# Recognizing a Helix and Its Neighboring Strand: A Nanobody Against a Formyl Transferase Domain

A protein surface that mixes hydrocarbon with polar groups sets a binder two tasks at once: to cover the nonpolar patches closely, and to supply partners for the amides and carboxylates that it separates from water. The site considered here, on a bacterial formyl transferase N-terminal domain-containing protein, is of this kind. It consists of a helical face and an adjacent strand, where leucine, valine and tryptophan lie among glutamines and glutamates.

Target sequence: MGLALNLHPALPTIPGIGHDVIPILEQHAEVGATLHEIVEKVDSGMIFHVETLPVPSGASRSWTRQVTQSLCLQMLEWSAQIIRQAPSVREAREALKRAGNGAGQQWGNLRRTRRQIANLVEETKRCDPASPIMQ

Starting nanobody: EVQLVESGGGLVQPGGSLRLSCAASDYNIILYDMGWYRQAPGKGREFVAAINYAGSTDYADSVKGRFTISRDNSKNTVYLQMNSLRAEDTAVYYCAAKSLLRREYTYWGQGTQVTVSS

The two are predicted to dock like this:
């Protein structure tokens, strides 16, 4: 049984999609990225590590995508180095658990559909065209 | 991995100015802490200036007030403006990058020579 990992470009509080829109619209103080094990349900496997960044005033959708993408790449490199040094899948899993901060981290319960995200964007475009998500 | 290429070095008289550039490729530097180090002949590599991903800067005492580090994430580039140059600034200047998950710089350019001579 192998070790299948994913890098989710958001904090575990935003499972699924909308991770470059929701933090801005809901004025979250932080964004981030999550390293976790792949299971059948999207964004529900064991969490190994979470990187968190404060959101600056006026942060745009584009900024959010760039920084979470960069975090994912950095975490990919970090995790690959740990896995490369482990002699087995079991030891790789344990090394990731020791190196990361995943203990006590939990996925949020609210997942948005693609239509729900699209509706939020269109509503914002109509009601607040100066919103940072338009950038 | 991050590839860093320095440019802008050269020969300049004391009191002159140079602007060094460090172009990054293969990866976006938006969440990397960036720095400049220098190495004079027969000496170890010494810290010159740093700029973190949020834009906060730090300088060695020997260059404070004369050198300015800056970054332009849209061009994936870091700069070192060097004014009031002195003979003791003669060195090979290296650009360096550090990911947020690391405590030490792990990516280094090949360096650009700066020579301050009358």
């Amino acid at each position: 049984m192998g070790l299948a990992l994913n890098l989710h470009p958001a904090l575990p509080t935003i499972p699924g999609i909308g991770h470059d829109v929701i933090p801005i619209l809901e004025q979250h103080a932080e964004v981030g990225a999550t390293l976790h094990e792949i299971v059948e349900k999207v964004d529900s496997g064991m969490i190994f590590h979470v990187e968190t960044l404060p959101v600056p005033s006026g942060a745009s959708r584009s900024w959010t995508r760039q920084v979470t993408q960069s975090l994912c790449l950095q975490m990919l490199e970090w995790s690959a180095q740990i896995i490369r040094q482990a002699p087995s899948v079991r030891e790789a899993r344990e090394a990731l658990k020791r190196a990361g901060n995943g203990a006590g981290q939990q996925w949020g319960n609210l997942r948005r559909t693609r239509r729900q995200i699209a509706n939020l964007v269109e509503e914002t475009k109509r009601c607040d065209p100066a919103s940072p998500i338009m950038q | 991995e991050v590839q860093l290429v320095e440019s802008g070095g050269g020969l300049v008289q004391p009191g002159g100015s140079l602007r060094l550039s460090c172009a990054a490729s293969d990866y976006n530097i938006i969440l990397y802490d960036m720095g400049w180090y220098r190495q004079a002949p027969g000496k170890g590599r010494e810290f010159v200036a740093a700029i973190n991903y949020a834009g906060s800067t730090d300088y060695a005492d020997s260059v404070k007030g004369r050198f300015t580090i800056s970054r332009d994430n849209s061009k994936n580039t870091v700069y070192l403006q060097m004014n009031s140059l002195r003979a003791e600034d003669t060195a090979v200047y290296y650009c360096a990058a550090k990911s947020l998950l690391r405590r030490e710089y792990t990516y280094w350019g090949q360096g650009t020579q700066v020579t301050v001579s009358s």

Residues are numbered sequentially along each chain, not by an antibody scheme. All structures and binding effects described here come from computation rather than measurement. Each mutant is made from, and compared with, the best design so far, called the template.

## 1. R102E

Arg102, in the binder's CDR3 loop, hydrogen-bonds to target Gln81, and R102E reverses its charge. The mutant performs on a par with the template in silico and is not kept. Glu102 only grazes Gln81, which suggests that the lost hydrogen bond contributes little.

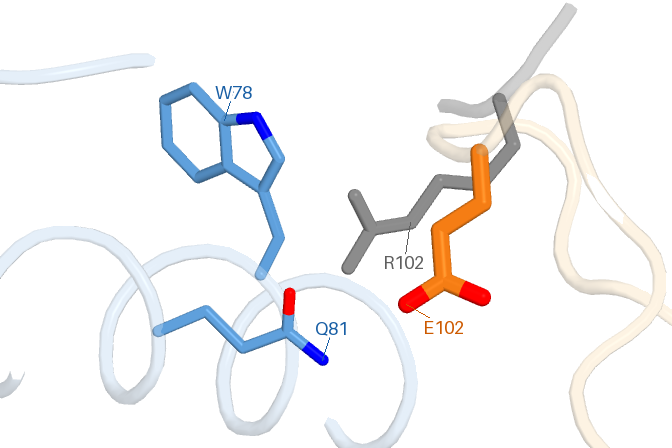
The R102E change beside target Trp78 and Gln81, with the old side chain gray, the new one orange and target residues blue. The close-ups each come from a single predicted structure, whose polar contacts are dashed; the text follows the consensus of the predictions, so the two can differ.

## 2. L31G

Leu31, in CDR1, rests against target Leu53, Val67, Ser70 and Leu71, while its backbone hydrogen-bonds to Gln74. L31G removes the side chain. The mutant outperforms the template in silico and replaces it.

Gly31 keeps the backbone bond, and the interface rearranges around it. Binder Ile30 and Tyr53 now reach target Trp63, and Tyr53 hydrogen-bonds to the backbone of target Pro54, although binder Tyr107 loses its bond to target Glu77. The leucine, for all its contacts, probably acts as a spacer that holds its neighbors off the surface.

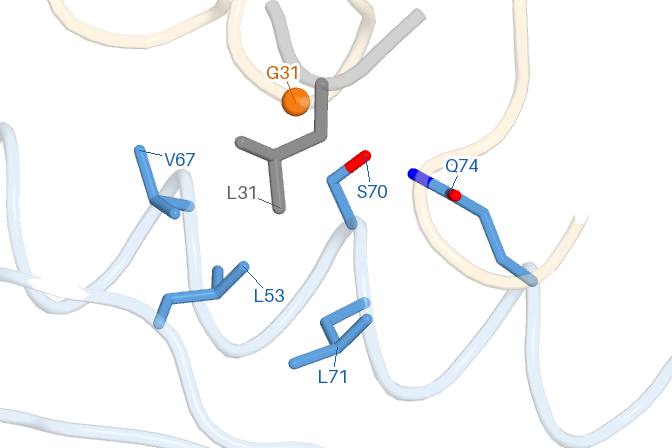
The L31G change with target Leu53, Val67, Ser70, Leu71 and Gln74.

## 3. G31N

G31N puts a small polar side chain on Gly31, whose contact is the backbone bond to target Gln74. The change is predicted to destabilize the complex severely, and glycine stays. No reliable binding arrangement emerges. Asparagine plausibly crowds the site while pressing an amide against a largely nonpolar patch.

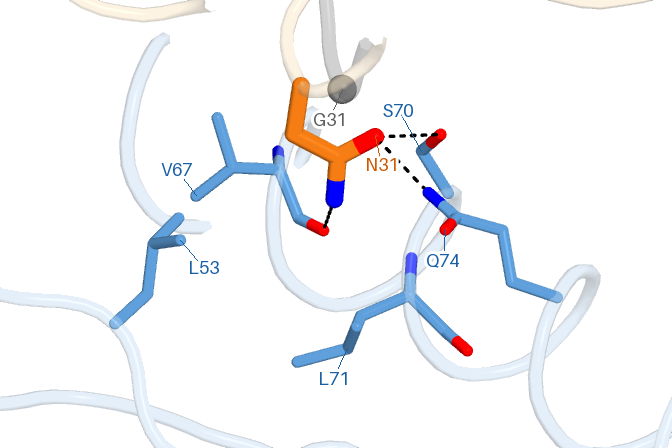
The G31N change with target Leu53, Val67, Ser70, Leu71 and Gln74.

## 4. R103K

Arg103, in CDR3, has no lasting contact with the target, and R103K retains its positive charge. Predicted binding is essentially unchanged, so the template stands. Lys103 finds no steady partner either, which would explain why the two are interchangeable in this setting.

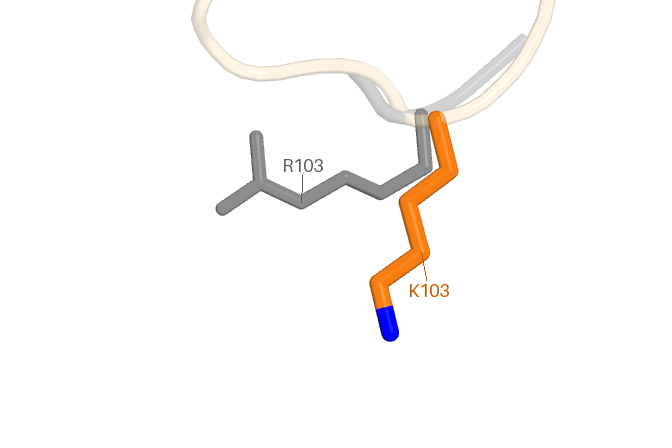
The R103K change, with no target residue near enough to be drawn.

## 5. I30L

Ile30, in CDR1, lies against target Trp63, Gln66 and Val67. I30L moves the branch of its side chain one carbon outward. This mutant is a poorer predicted binder and is discarded. Leu30 touches the same residues, so the contacts do not explain the loss; the beta-branched shape of isoleucine may simply fit better.

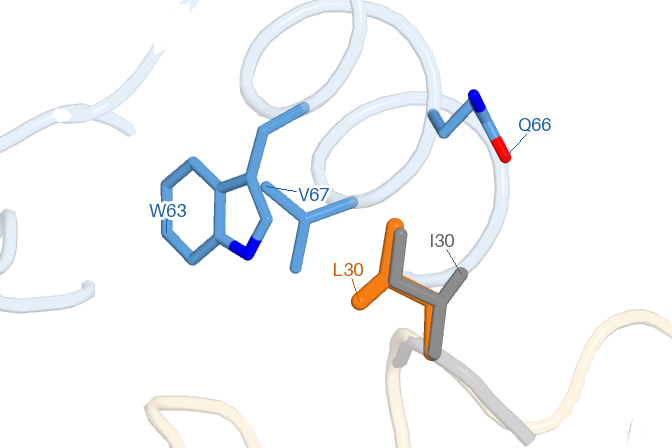
The I30L change with target Trp63, Gln66 and Val67.

## 6. A54D and S99T

Ala54, in CDR2, touches target Pro56, while Ser99, in CDR3, lies against target Gln74 and hydrogen-bonds to it. With A54D and S99T together, the mutant matches the template in silico and is not adopted.

Asp54 still meets Pro56. Thr99 stays against Gln74 without the hydrogen bond, but the backbone of binder Leu101 gains one to that glutamine. One bond may compensate for the other, though the separate effects of the changes are unknown.

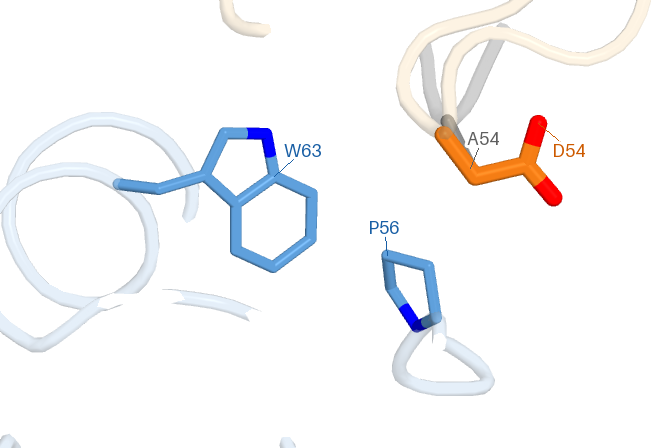
The A54D change with target Pro56 and Trp63.

## 7. I30L and G31L

This mutant alters both Ile30, which contacts target Trp63, Gln66 and Val67, and Gly31, which bonds through its backbone to target Gln74. It underperforms in silico by a wide margin, and neither change is kept.

Leu31 recovers its original contacts, and binder Tyr107 its bond to target Glu77. However, Leu30 does not reach target Trp63, binder Tyr53 loses target Trp63 and its bond to Pro54, and binder Ala54 leaves target Pro56. This reversal supports the spacer interpretation. Each leucine is also unfavorable in its own single comparison, so both probably contribute.

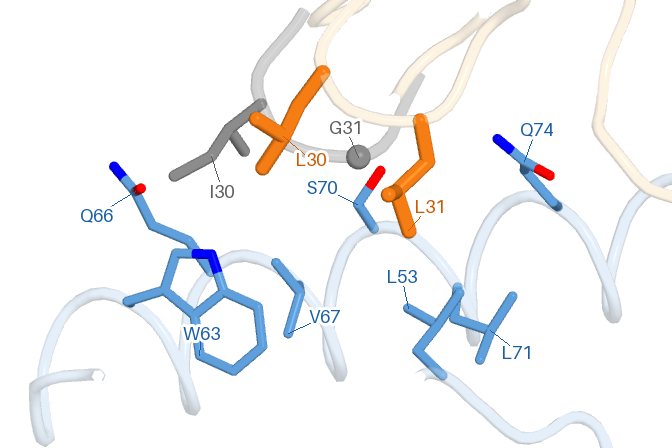
The I30L and G31L changes with target Leu53, Trp63, Gln66, Val67, Ser70, Leu71 and Gln74.

## 8. L100P

Leu100, in CDR3, covers target Leu53 and makes a backbone hydrogen bond to target Gln74. L100P ties the side chain into a ring. The change is predicted to destabilize the complex, so leucine remains.

Pro100 still touches Leu53, but the hydrogen bond disappears. Binder Leu101 shifts from target Gln74, Met75 and Trp78 to Leu71, and the backbone of binder Ile30 gains a bond to target Ser70. Proline has no backbone NH and restricts the chain's geometry, either of which could unseat the loop.

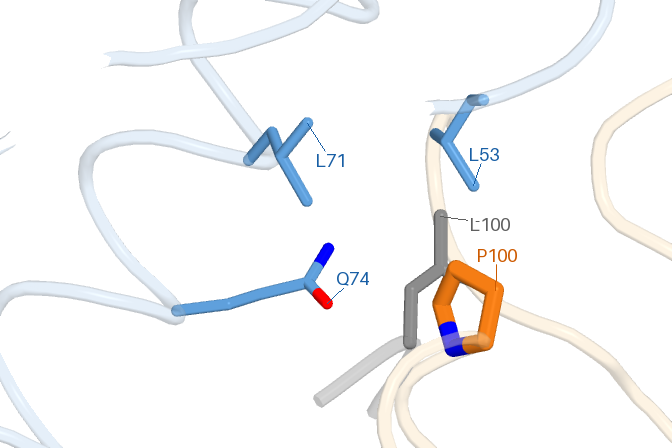
The L100P change with target Leu53, Leu71 and Gln74.

## 9. N28P

N28P places proline in CDR1, where Asn28 only brushes target Gln66 and Ser70. The mutant is neither a better nor a poorer predicted binder, and the template is retained. Pro28 skims Ser70, and the backbone of binder Ile30 gains a bond to that serine without evident benefit. A position this peripheral seems able to accommodate the ring.

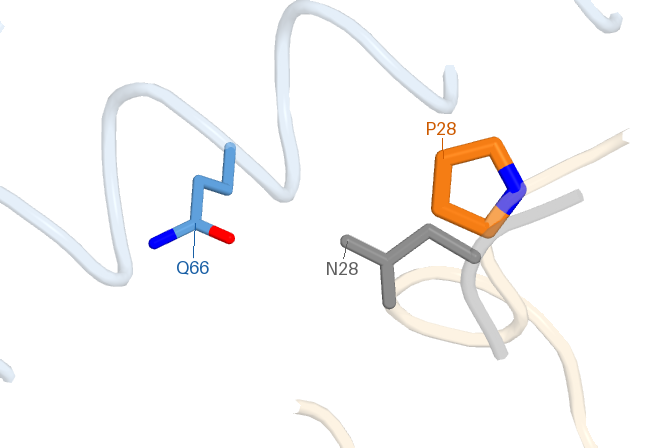
The N28P change near target Gln66.

## 10. N28D

N28D converts the same Asn28, with its glancing contacts to target Gln66 and Ser70, into a carboxylate. The predicted stability of the complex hardly moves, and asparagine stays. Asp28 makes no persistent contact, so its charge probably remains in water, at little cost or gain.

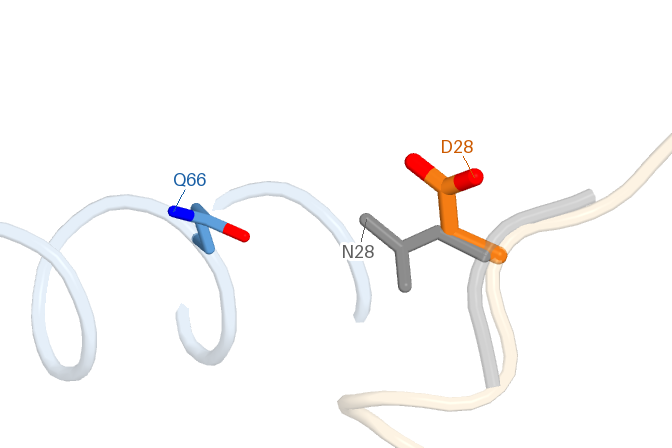
The N28D change near target Gln66.

## 11. G31T and A54M

These changes enlarge Gly31, backbone-bonded to target Gln74, and Ala54, which touches target Pro56. The result is a much poorer predicted binder and is set aside. The complex cannot be modelled with confidence. Threonine is the natural suspect, since asparagine and leucine also fare worse than glycine there, but methionine is not tested alone and may share the responsibility.

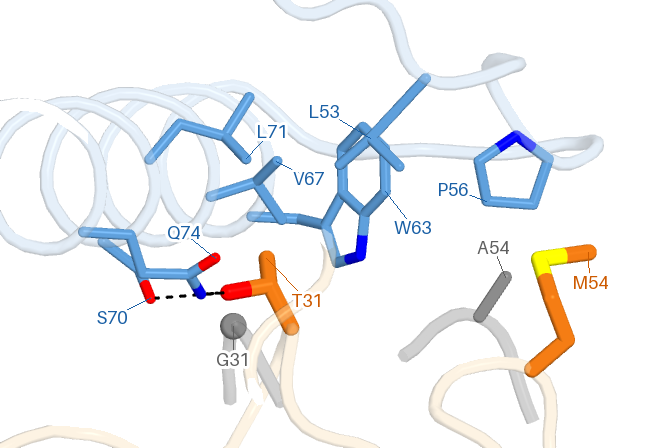
The G31T and A54M changes with target Leu53, Pro56, Trp63, Val67, Ser70, Leu71 and Gln74.

## 12. Y107F

In the template, CDR3 residue Tyr107 makes only faint contact with target Glu77. Y107F deletes its hydroxyl. In silico the mutant and template are about level, and tyrosine is kept. Phe107 has no steady target contact, and apparently there is little here to lose.

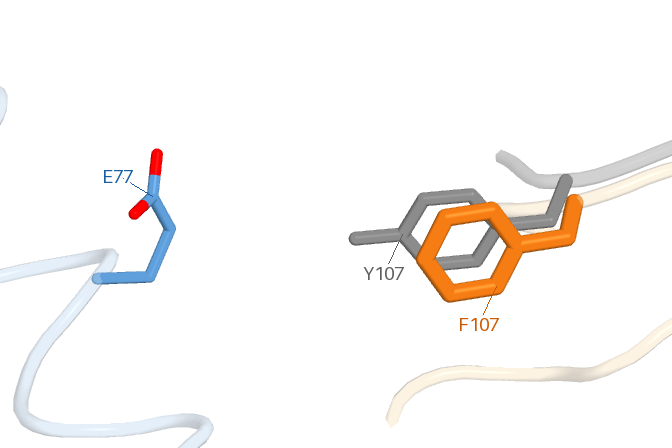
The Y107F change near target Glu77.

## 13. L101D

Leu101, in CDR3, nestles among target Glu51, Gln74, Met75 and Trp78. L101D substitutes an acidic side chain. The mutant greatly underperforms in silico and is dropped, with no dependable model of its complex. A carboxylate here would probably have to shed water beside methionine and tryptophan while being repelled by Glu51.

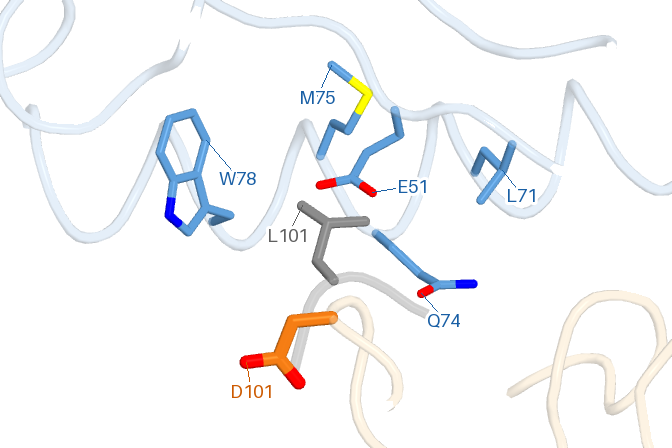
The L101D change with target Glu51, Leu71, Gln74, Met75 and Trp78.

## 14. L101A and R103K

L101A shortens the leucine that contacts target Glu51, Gln74, Met75 and Trp78, while R103K replaces an arginine that has no steady partner. Together they are predicted to stabilize the complex, and this mutant becomes the template.

Ala101 still touches Gln74 and Met75 and adds a backbone hydrogen bond to Gln74. The target residues it relinquishes find new partners: Glu51 forms a salt bridge with binder Lys103, and Trp78 meets binder Arg102. Since R103K alone is neutral, the smaller residue at 101 probably makes room for these interactions. Whether alanine would suffice without the lysine is untested.

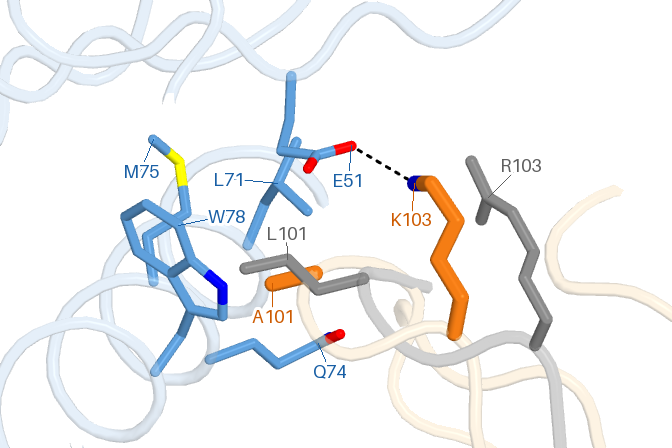
The L101A and R103K changes with target Glu51, Leu71, Gln74, Met75 and Trp78.

## 15. Y32N

Tyr32, in CDR1, lies against target Gln74, and Y32N exchanges its aromatic ring for a short amide. Predicted binding deteriorates sharply, so tyrosine stays. No trustworthy binding geometry is found, leaving the cause uncertain. The ring may support Gln74 or brace the binder's own loops in a way that asparagine cannot.

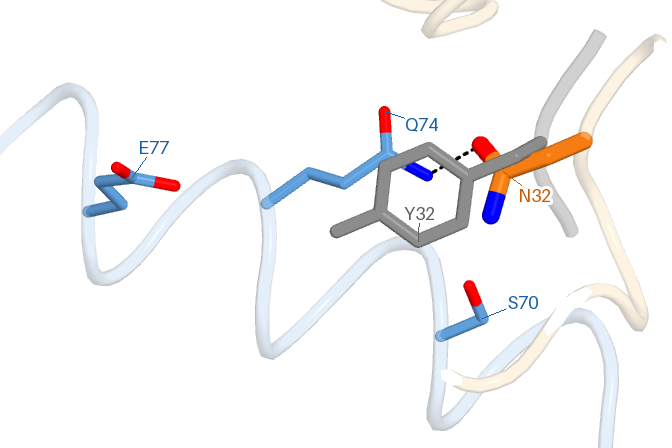
The Y32N change with target Ser70, Gln74 and Glu77.

## What the site asks of a binder

The best design is mutant 14, which carries L31G, L101A and R103K. It is a far better predicted binder than the starting nanobody, although its modelled interface is only moderately certain.

Final nanobody: EVQLVESGGGLVQPGGSLRLSCAASDYNIIGYDMGWYRQAPGKGREFVAAINYAGSTDYADSVKGRFTISRDNSKNTVYLQMNSLRAEDTAVYYCAAKSLARKEYTYWGQGTQVTVSS

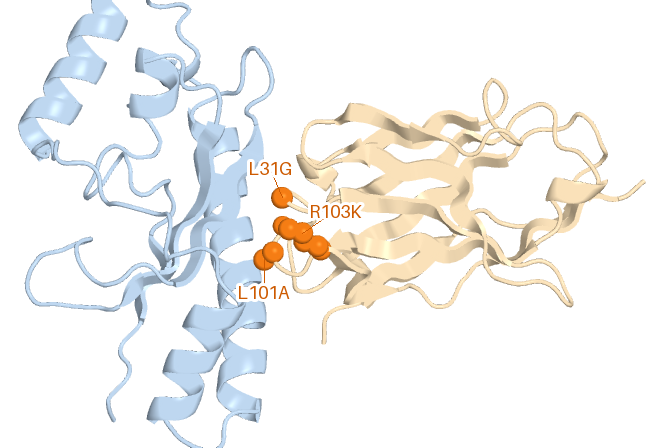
The final complex, with the target pale blue, the binder pale orange and side chains that differ from the start as orange spheres.

The predictions favor a close approach to target Gln74. This residue hydrogen-bonds with binder Ser99 and the backbones of Gly31, Leu100 and Ala101, while the ring of Tyr32 lies alongside. Glycine is preferred at binder position 31, and a small nonpolar residue at 101 when paired with Lys103, which can then reach target Glu51.

Around this center, the models favor nonpolar cover: binder Ile30 on target Trp63 and Val67, binder Leu100 on target Leu53, and binder Tyr53 on target Leu53, Pro54 and Trp63, with a hydrogen bond to the Pro54 backbone. Binder positions 28, 102 and 107 tolerate the changes tried on an earlier template, although in the final model Arg102 engages target Trp78 and Gln81, and Tyr107 again bonds to target Glu77.

In the binder, the predictions argue against a side chain at 31, leucine at 30, asparagine at 32, proline at 100 and aspartate at 101. At this site, they favor trimming a well-packed side chain when its bulk appears to keep neighboring residues from the target.